Designing a nanobody against an OB-fold protein

The binder covers a largely hydrophobic run of strands and a neighbouring loop on its target, an OB-fold nucleic acid binding protein (tRNA/helicase-type) from Pseudomonadota. Everything said here about structure and binding comes from computation, not measurement.

Target: MKKMLLGVALAGLLGLSGCDYLPFGFTPVKEIMTSPAQFEGKEVRVKGKVKDIVKVPLVDLKLYVLDDGSGEVTVVAGESLPAVNETVTVKGVVESMAIMGGESIGLRIKEKKRF

Starting nanobody: QVQLQESGGGLVQAGGSLRLSCAASGSTIDVYLTTWYRQAPGKQREWVATMTSDGGLYYASSVEGRFTLSRDNAKNTVYLQMNSLKPEDTAVYYCNLIQGNRFYWGQGTQVTVSS

A model of the two together, with the target as the first chain:
């Protein structure tokens, strides 16, 4: 029981991937959203479930909401949108007060890569 | 917290008109990207029209020339004027607002166009 609980906790921290250690792999969305100035311009890695998508074709706007259990953040997709309810890992840059398609959408992650 | 209420749906004969409203409630909000989507039974959600915060208007080719967006900033309300309605326009219409880092959806309003 003790080993299994510790293993689950460590596997939860390390088991987000064998290559993605929690201290080095994933940033909690809550930390990004509560400290935007610290994260502005920083590359982060976030893992979560896609809760919603928005596509506006003529302004080339592709957004999705990613929920990692600690909070929700909007991601500007690259070439494609993920499916709603899909779990994804996103590497991207935190940006604030962005203008896209003539709109300011506030704090977001600009996706570089999705796994 | 922003809440959205769609209204103005109903039953109309082909060639008729309806005006849909998307009213936001909450504090005054300076920036919206407002999009209408529609979903017919058994079909995927379809983009209809978008108004950007700077007043840009974009329409799907299937509705261009028949549907018109407008906004009343004092009422925090966006309107979709639907003219020359066709049976193919029958769907649940959803309003979507982007404000800050969140998506807001209404519950939808049914539009039924009889032949």
């Amino acid at each position: 029981m003790k080993k299994m609980l510790l293993g689950v906790a460590l596997a939860g921290l390390l088991g987000l991937s064998g290559c993605d250690y929690l201290p080095f792999g994933f940033t909690p969305v809550k930390e990004i959203m509560t400290s935007p100035a610290q994260f502005e311009g920083k590359e982060v890695r976030v893992k979560g479930k896609v809760k919603d998508i928005v596509k506006v074709p003529l302004v080339d706007l592709k957004l999705y909401v990613l929920d990692d259990g600690s909070g929700e953040v909007t991601v500007v997709a690259g070439e494609s949108l993920p499916a709603v309810n899909e779990t994804v890992t996103v590497k991207g840059v935190v940006e604030s007060m962005a203008i896209m398609g003539g709109e300011s959408i506030g704090l977001r992650i600009k996706e570089k890569k999705r796994f | 917290q922003v809440q959205l209420q769609e209204s103005g749906g109903g039953l109309v004969q082909a060639g008729g008109s309806l005006r849909l409203s998307c009213a936001a409630s909450g504090s005054t909000i300076d920036v919206y990207l407002t999009t209408w989507y529609r979903q017919a039974p058994g079909k995927q959600r379809e983009w209809v029209a978008t108004m950007t915060s700077d007043g840009g208007l974009y329409y799907a080719s299937s509705v261009e020339g028949r549907f018109t967006l407008s906004r009343d900033n004092a009422k925090n309300t966006v309107y979709l004027q639907m003219n020359s309605l066709k049976p193919e326009d029958t769907a649940v219409y959803y309003c979507n607002l982007i404000q800050g880092n969140r998506f807001y959806w209404g519950q939808g309003t049914q539009v039924t166009v009889s032949s």

Residues are numbered sequentially along each chain, not by an antibody scheme. Each round mutates the nanobody and is compared with the template, the best design so far.

1. S53 in CDR2 hydrogen bonds to target E103 through backbone and side chain. What does S53F do? Predicted binding is about the same, and the template stays. The pose shifts and phenylalanine finds no lasting contact, which suggests that those bonds are dispensable.

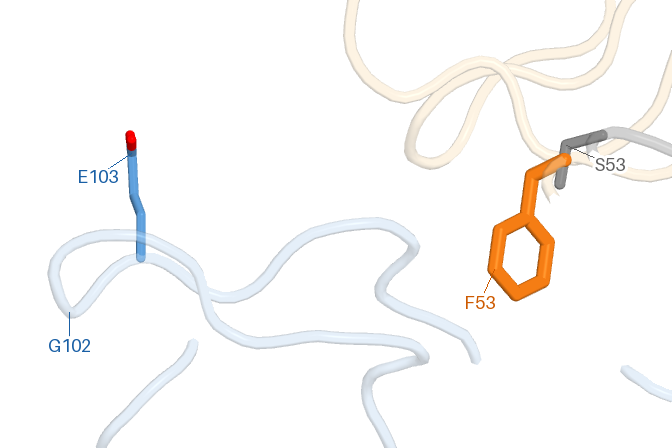
S53F near target G102 and E103, with the old side chain gray, the new one orange and target residues blue. These views use one predicted model apiece and draw its polar contacts as dashes; the text follows the consensus of the predictions, so the two can differ.

2. F103 in CDR3 lies against target D52, I53, V54, L63 and V65. How does F103H fare? It scores below the template, with no reliable pose. A smaller, more polar ring probably suits this mostly hydrophobic patch poorly.

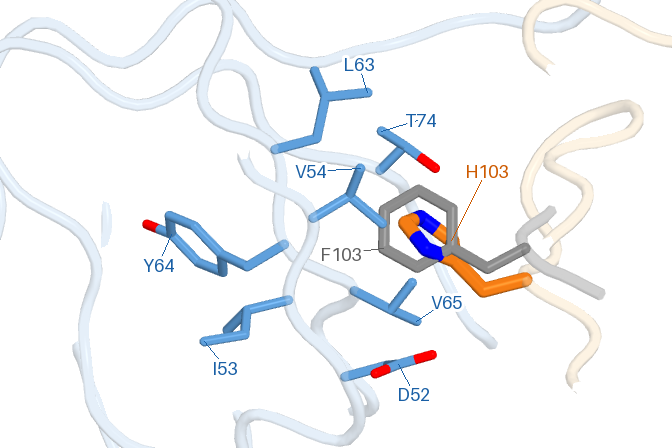
F103H beside target D52, I53, V54, L63 and V65.

3. The backbone of N101 in CDR3 hydrogen bonds to target T74. What follows from N101A? Computed binding goes up, and this becomes the template. Alanine keeps the bond and settles against target T74, G106 and R108, while framework R45 gains a salt bridge to target D52. The small side chain probably lets the loop sit closer.

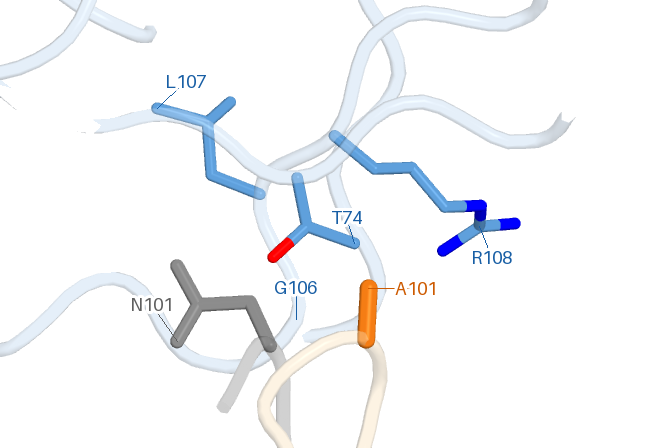
N101A near target T74, G106 and R108, with the old binder laid onto the new pose.

4. Y58 in CDR2 rests on target L58 and V59. In CDR3, I98 contacts target L63, G100 grazes target G106, and R102 brushes target M33 and T74. What about Y58A, I98T, G100L and R102Y together? Predicted binding is weaker, and no dependable pose emerges. Threonine may be too polar beside the target's leucine, but no mutation can be singled out.

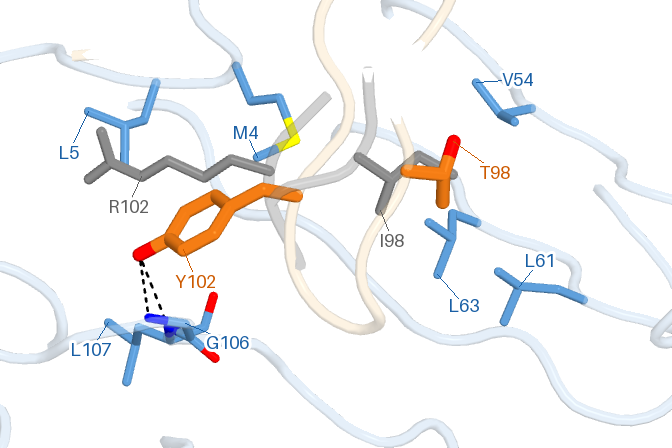
R102Y and I98T, with target V54, L61, L63, G106 and L107.

5. Y58G removes the binder's ring from target L58 and V59. What is the effect? The result is a large predicted gain, and it is carried forward. Glycine only skims target L58, which loses contact with framework W47 but now meets T50 in CDR2. Binder I98 also reaches target V54. Removing bulk may let the target's loop seat better.

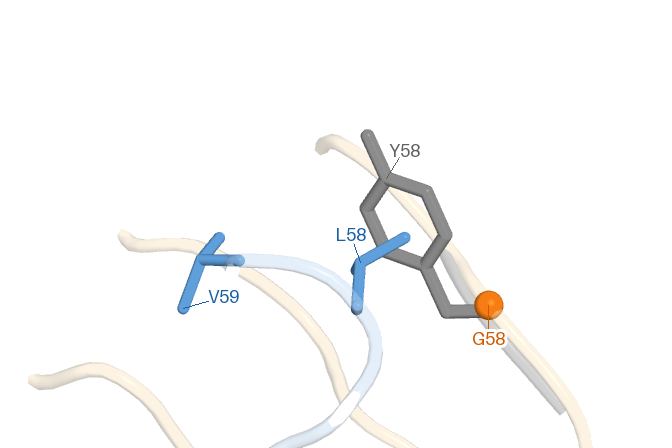
Y58G beside target L58 and V59.

6. T28 in CDR1 has no persistent contact with the target. Does T28I matter? It is predicted to improve binding and joins the template. Isoleucine makes no steady contact either, but binder L33 gains target V59, framework Y37 gains target V54, and binder I98 trades target V54 and L61 for L63. The effect seems indirect, and the contacts do not reveal its cause.

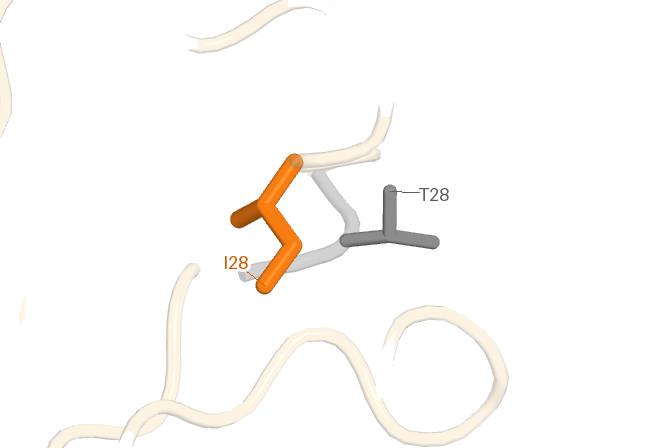
T28I, with no target residue close enough to be drawn.

7. Binder F103 still spans target D52, I53, V54, L63 and V65. What happens with F103I? It scores level with the template and is not kept. Isoleucine holds only target V54 and L63, and binder Y37 loses target V54, among other losses. Hydrophobic contact with that pair may suffice in this particular design.

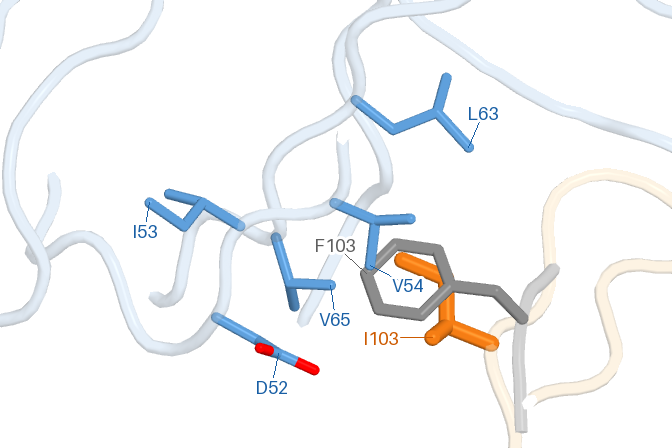
F103I with target D52, I53, V54, L63 and V65.

8. In CDR1, Y32 grazes target L61 and L33 lies on target V56 and V59. In CDR2, D54 has no regular partner and G56 brushes target L58. How do Y32P, L33I, D54E and G56T fare? Predicted binding is stronger, and all four enter the template. Of the new residues only T56 reaches the target, lightly at L58. Binder I29 now meets target M100, while binder R102 leaves target E103. CDR1 may be reshaped, though the credit cannot be divided.

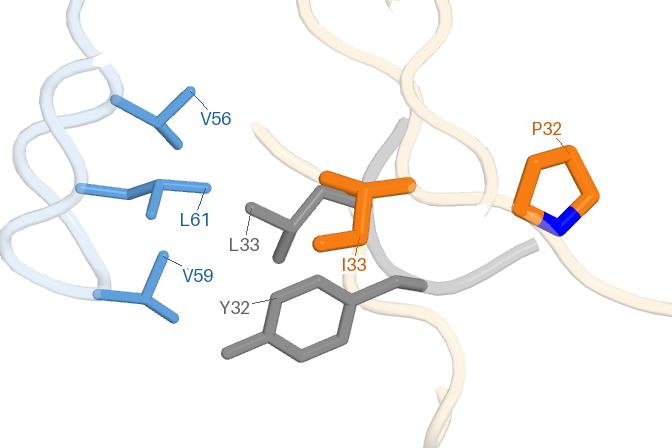
L33I and Y32P near target V56, V59 and L61.

9. Binder T35 grazes target V56, T50 contacts target V56 and L58, and G58 skims target L58. Binder A101 bonds to target T74 and I105 through its backbone and rests on target G106 and R108. What comes of T35E, T50V, G58D and A101I? Computed binding goes down sharply, leaving no trustworthy pose. Acidic groups beside a hydrophobic loop, or crowding at binder position 101, could each be responsible.

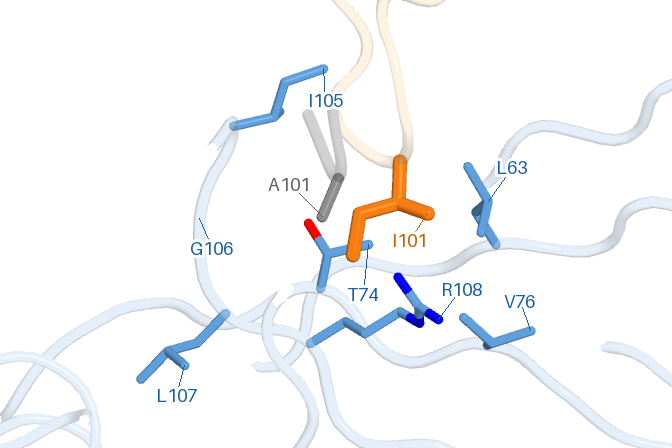
A101I among target T74, I105, G106 and R108.

10. Binder L57 and G58 brush target L58, binder G100 brushes target M97, M100 and I105, and binder F103 covers its usual patch. What do L57M, G58Y, G100V and F103Y do? They score far below the template. Yet binder Y103 hydrogen bonds to target D52, V100 meets target M97 and G106, and Y58 regains target L58 and V59. M57 makes no steady contact. Binder I29, Y37 and T50 lose their hold on target M100, V54 and L58, respectively. Undoing round 5 is a plausible cause, though it is not isolated here.

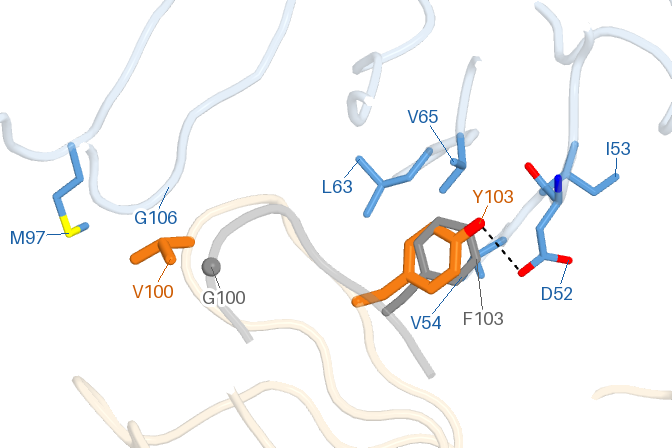
F103Y and G100V with target D52, V54, L63, M97 and G106.

11. On the current template, binder F103 again touches target D52, I53, V54, L63 and V65. What does F103I do here? This time it is predicted to impair binding. Isoleucine keeps target V54 and L63, but binder I29 loses target M100, Y37 loses target V54, and A101 loses its backbone bond to target I105. This template may depend more on the ring to position CDR3 than the one in round 7.

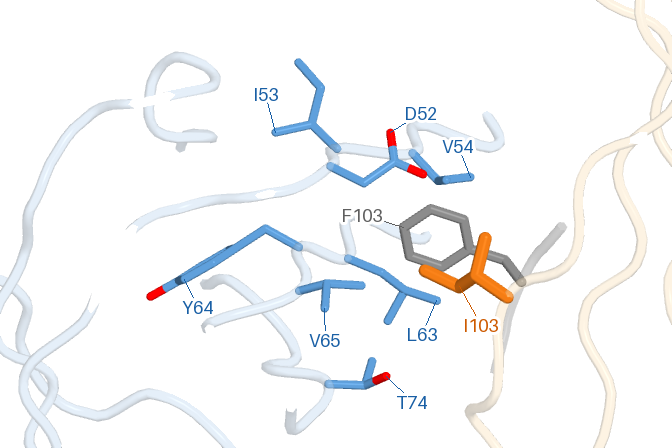
F103I beside target D52, I53, V54, L63 and V65.

12. What if F103V puts valine on that same target patch, from D52 to V65? The predicted loss is large. Valine reaches only target V54, and the supporting contacts lost in round 11 disappear again. It is probably too short to bridge across to target L63.

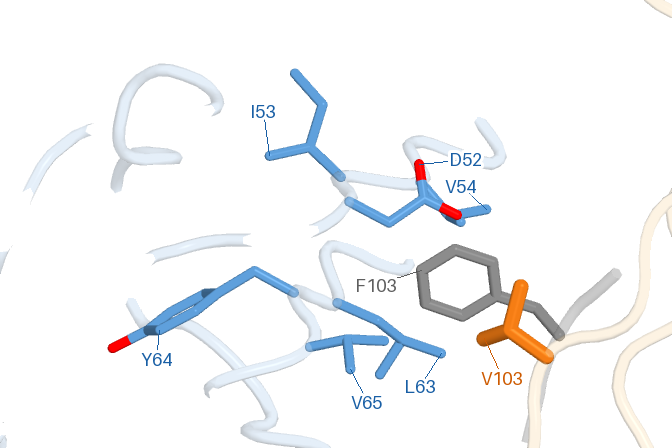
F103V facing target D52, I53, V54, L63 and V65.

13. G100 in CDR3 lightly touches target M97, M100 and I105. How does G100S compare? Computed binding is essentially unchanged, so glycine stays. Serine grazes target M97, I105 and G106, while binder I29 leaves target M100 and binder A101 loses its bond to target I105. A small side chain seems tolerable, and neither lost contact appears essential.

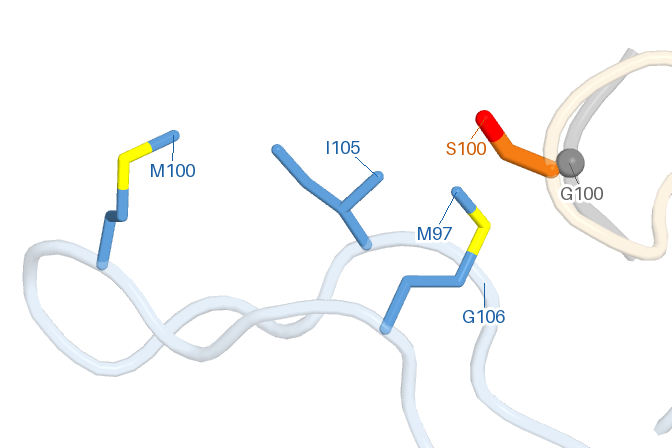
G100S near target M97, M100, I105 and G106.

14. Binder T35 skims target V56, I98 contacts target L63, G100 grazes target M97, M100 and I105, and A101 rests on target G106 and R108. What results from T35M, I98L, G100M and A101G? Predicted binding is much weaker. Binder M35 presses on target V56, which binder T50 loses, and binder L98 adds target I105. The new methionine at 100 forms a backbone bond to target I105. Binder G101 keeps its backbone bonds but not alanine's packing. That loss may matter, although the other mutations obscure it.

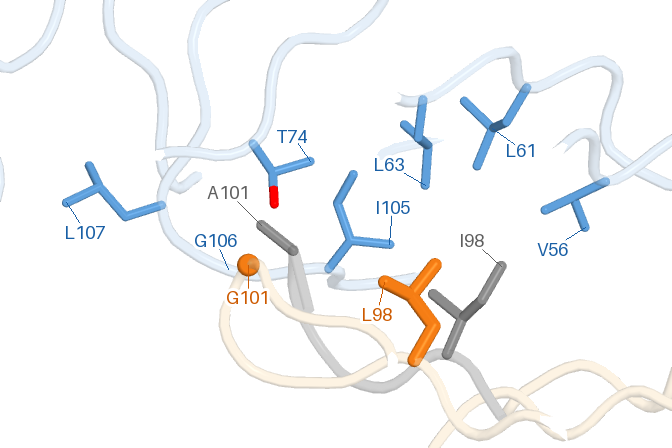
A101G and I98L with target L63, T74, I105 and G106.

15. Binder T50 lies on target V56 and L58, T52 brushes target L58 and V59, I98 meets target L63, and F103 fills its strand patch. How do T50S, T52S, I98V and F103I fare? Together they bring a predicted loss. Binder S50 loses target V56, S52 and V98 keep their predecessors' contacts, and I103 retains only target V54 and L63. F103I alone, as in round 11, could account for the outcome.

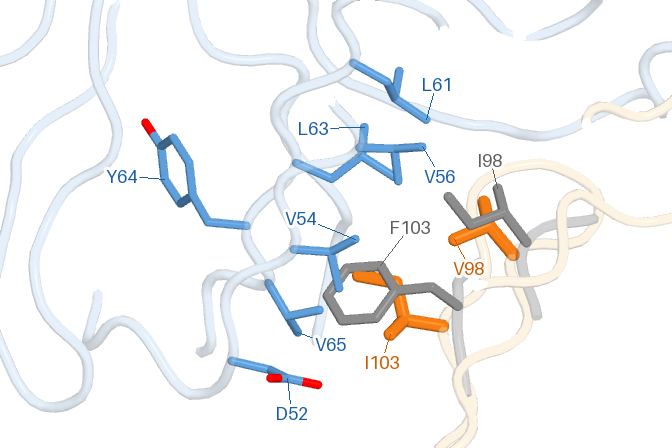
F103I and I98V with target D52, V54, L63 and V65.

16. Binder I29 contacts target M100, while binder T56, L57 and G58 all graze target L58. What do I29V, T56I, L57Y and G58I bring? Computed binding goes down steeply. The first three new residues make no lasting contact. Binder I58 lies on target L58 and V59, and target L58 returns from binder T50 to W47. This reverses the shift of round 5, again suggesting that bulk at binder position 58 is unfavourable, though other mutations accompany it.

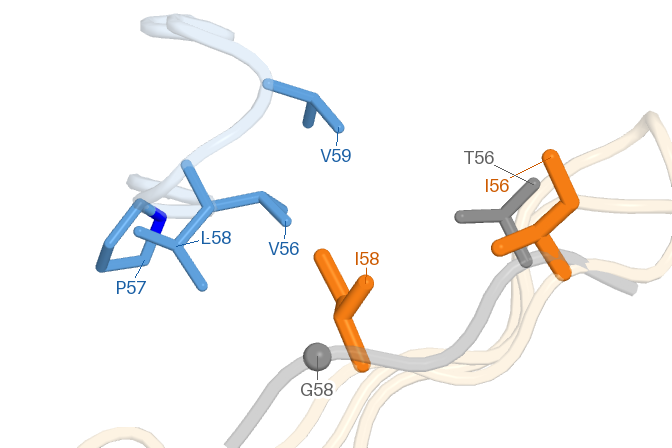
G58I and T56I beside target V56, P57, L58 and V59.

The best design comes from round 8 and carries T28I, Y32P, L33I, D54E, G56T, Y58G and N101A. Its predicted binding is far stronger than that of the starting nanobody, and its interface is modelled with confidence.

Final nanobody: QVQLQESGGGLVQAGGSLRLSCAASGSIIDVPITTWYRQAPGKQREWVATMTSEGTLGYASSVEGRFTLSRDNAKNTVYLQMNSLKPEDTAVYYCNLIQGARFYWGQGTQVTVSS

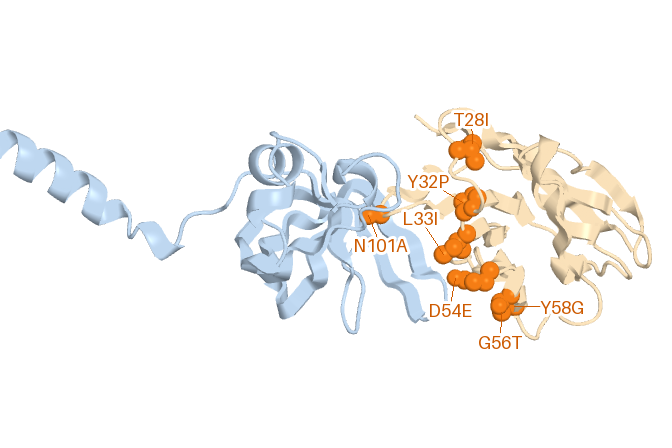
The final complex, with the target pale blue, the binder pale orange and side chains that differ from the start as orange spheres.

What does this target want? The predictions favor phenylalanine at binder position 103, spread across target D52, I53, V54, L63 and V65, with hydrophobic I98 beside it on target L63. They favor alanine at 101, whose backbone bonds to target T74 and I105 while it nestles against target G106 and R108. Framework Y37 and W105 flank target V54 and hydrogen bond to the target's K55 backbone and D52, respectively. At the target's loop, the preferred arrangement is glycine at binder position 58, with binder T50 on target V56 and L58 and binder W47 on target P57. Isoleucine at binder position 28 helps without a steady contact.

The predictions argue against histidine or valine at binder position 103, isoleucine there in the final design, and tyrosine at 58. Less certainly, since they appear only in combinations, they disfavor acidic groups facing the hydrophobic loop and bulky residues at binder positions 100 and 101. Added contacts alone do not ensure stronger predicted binding.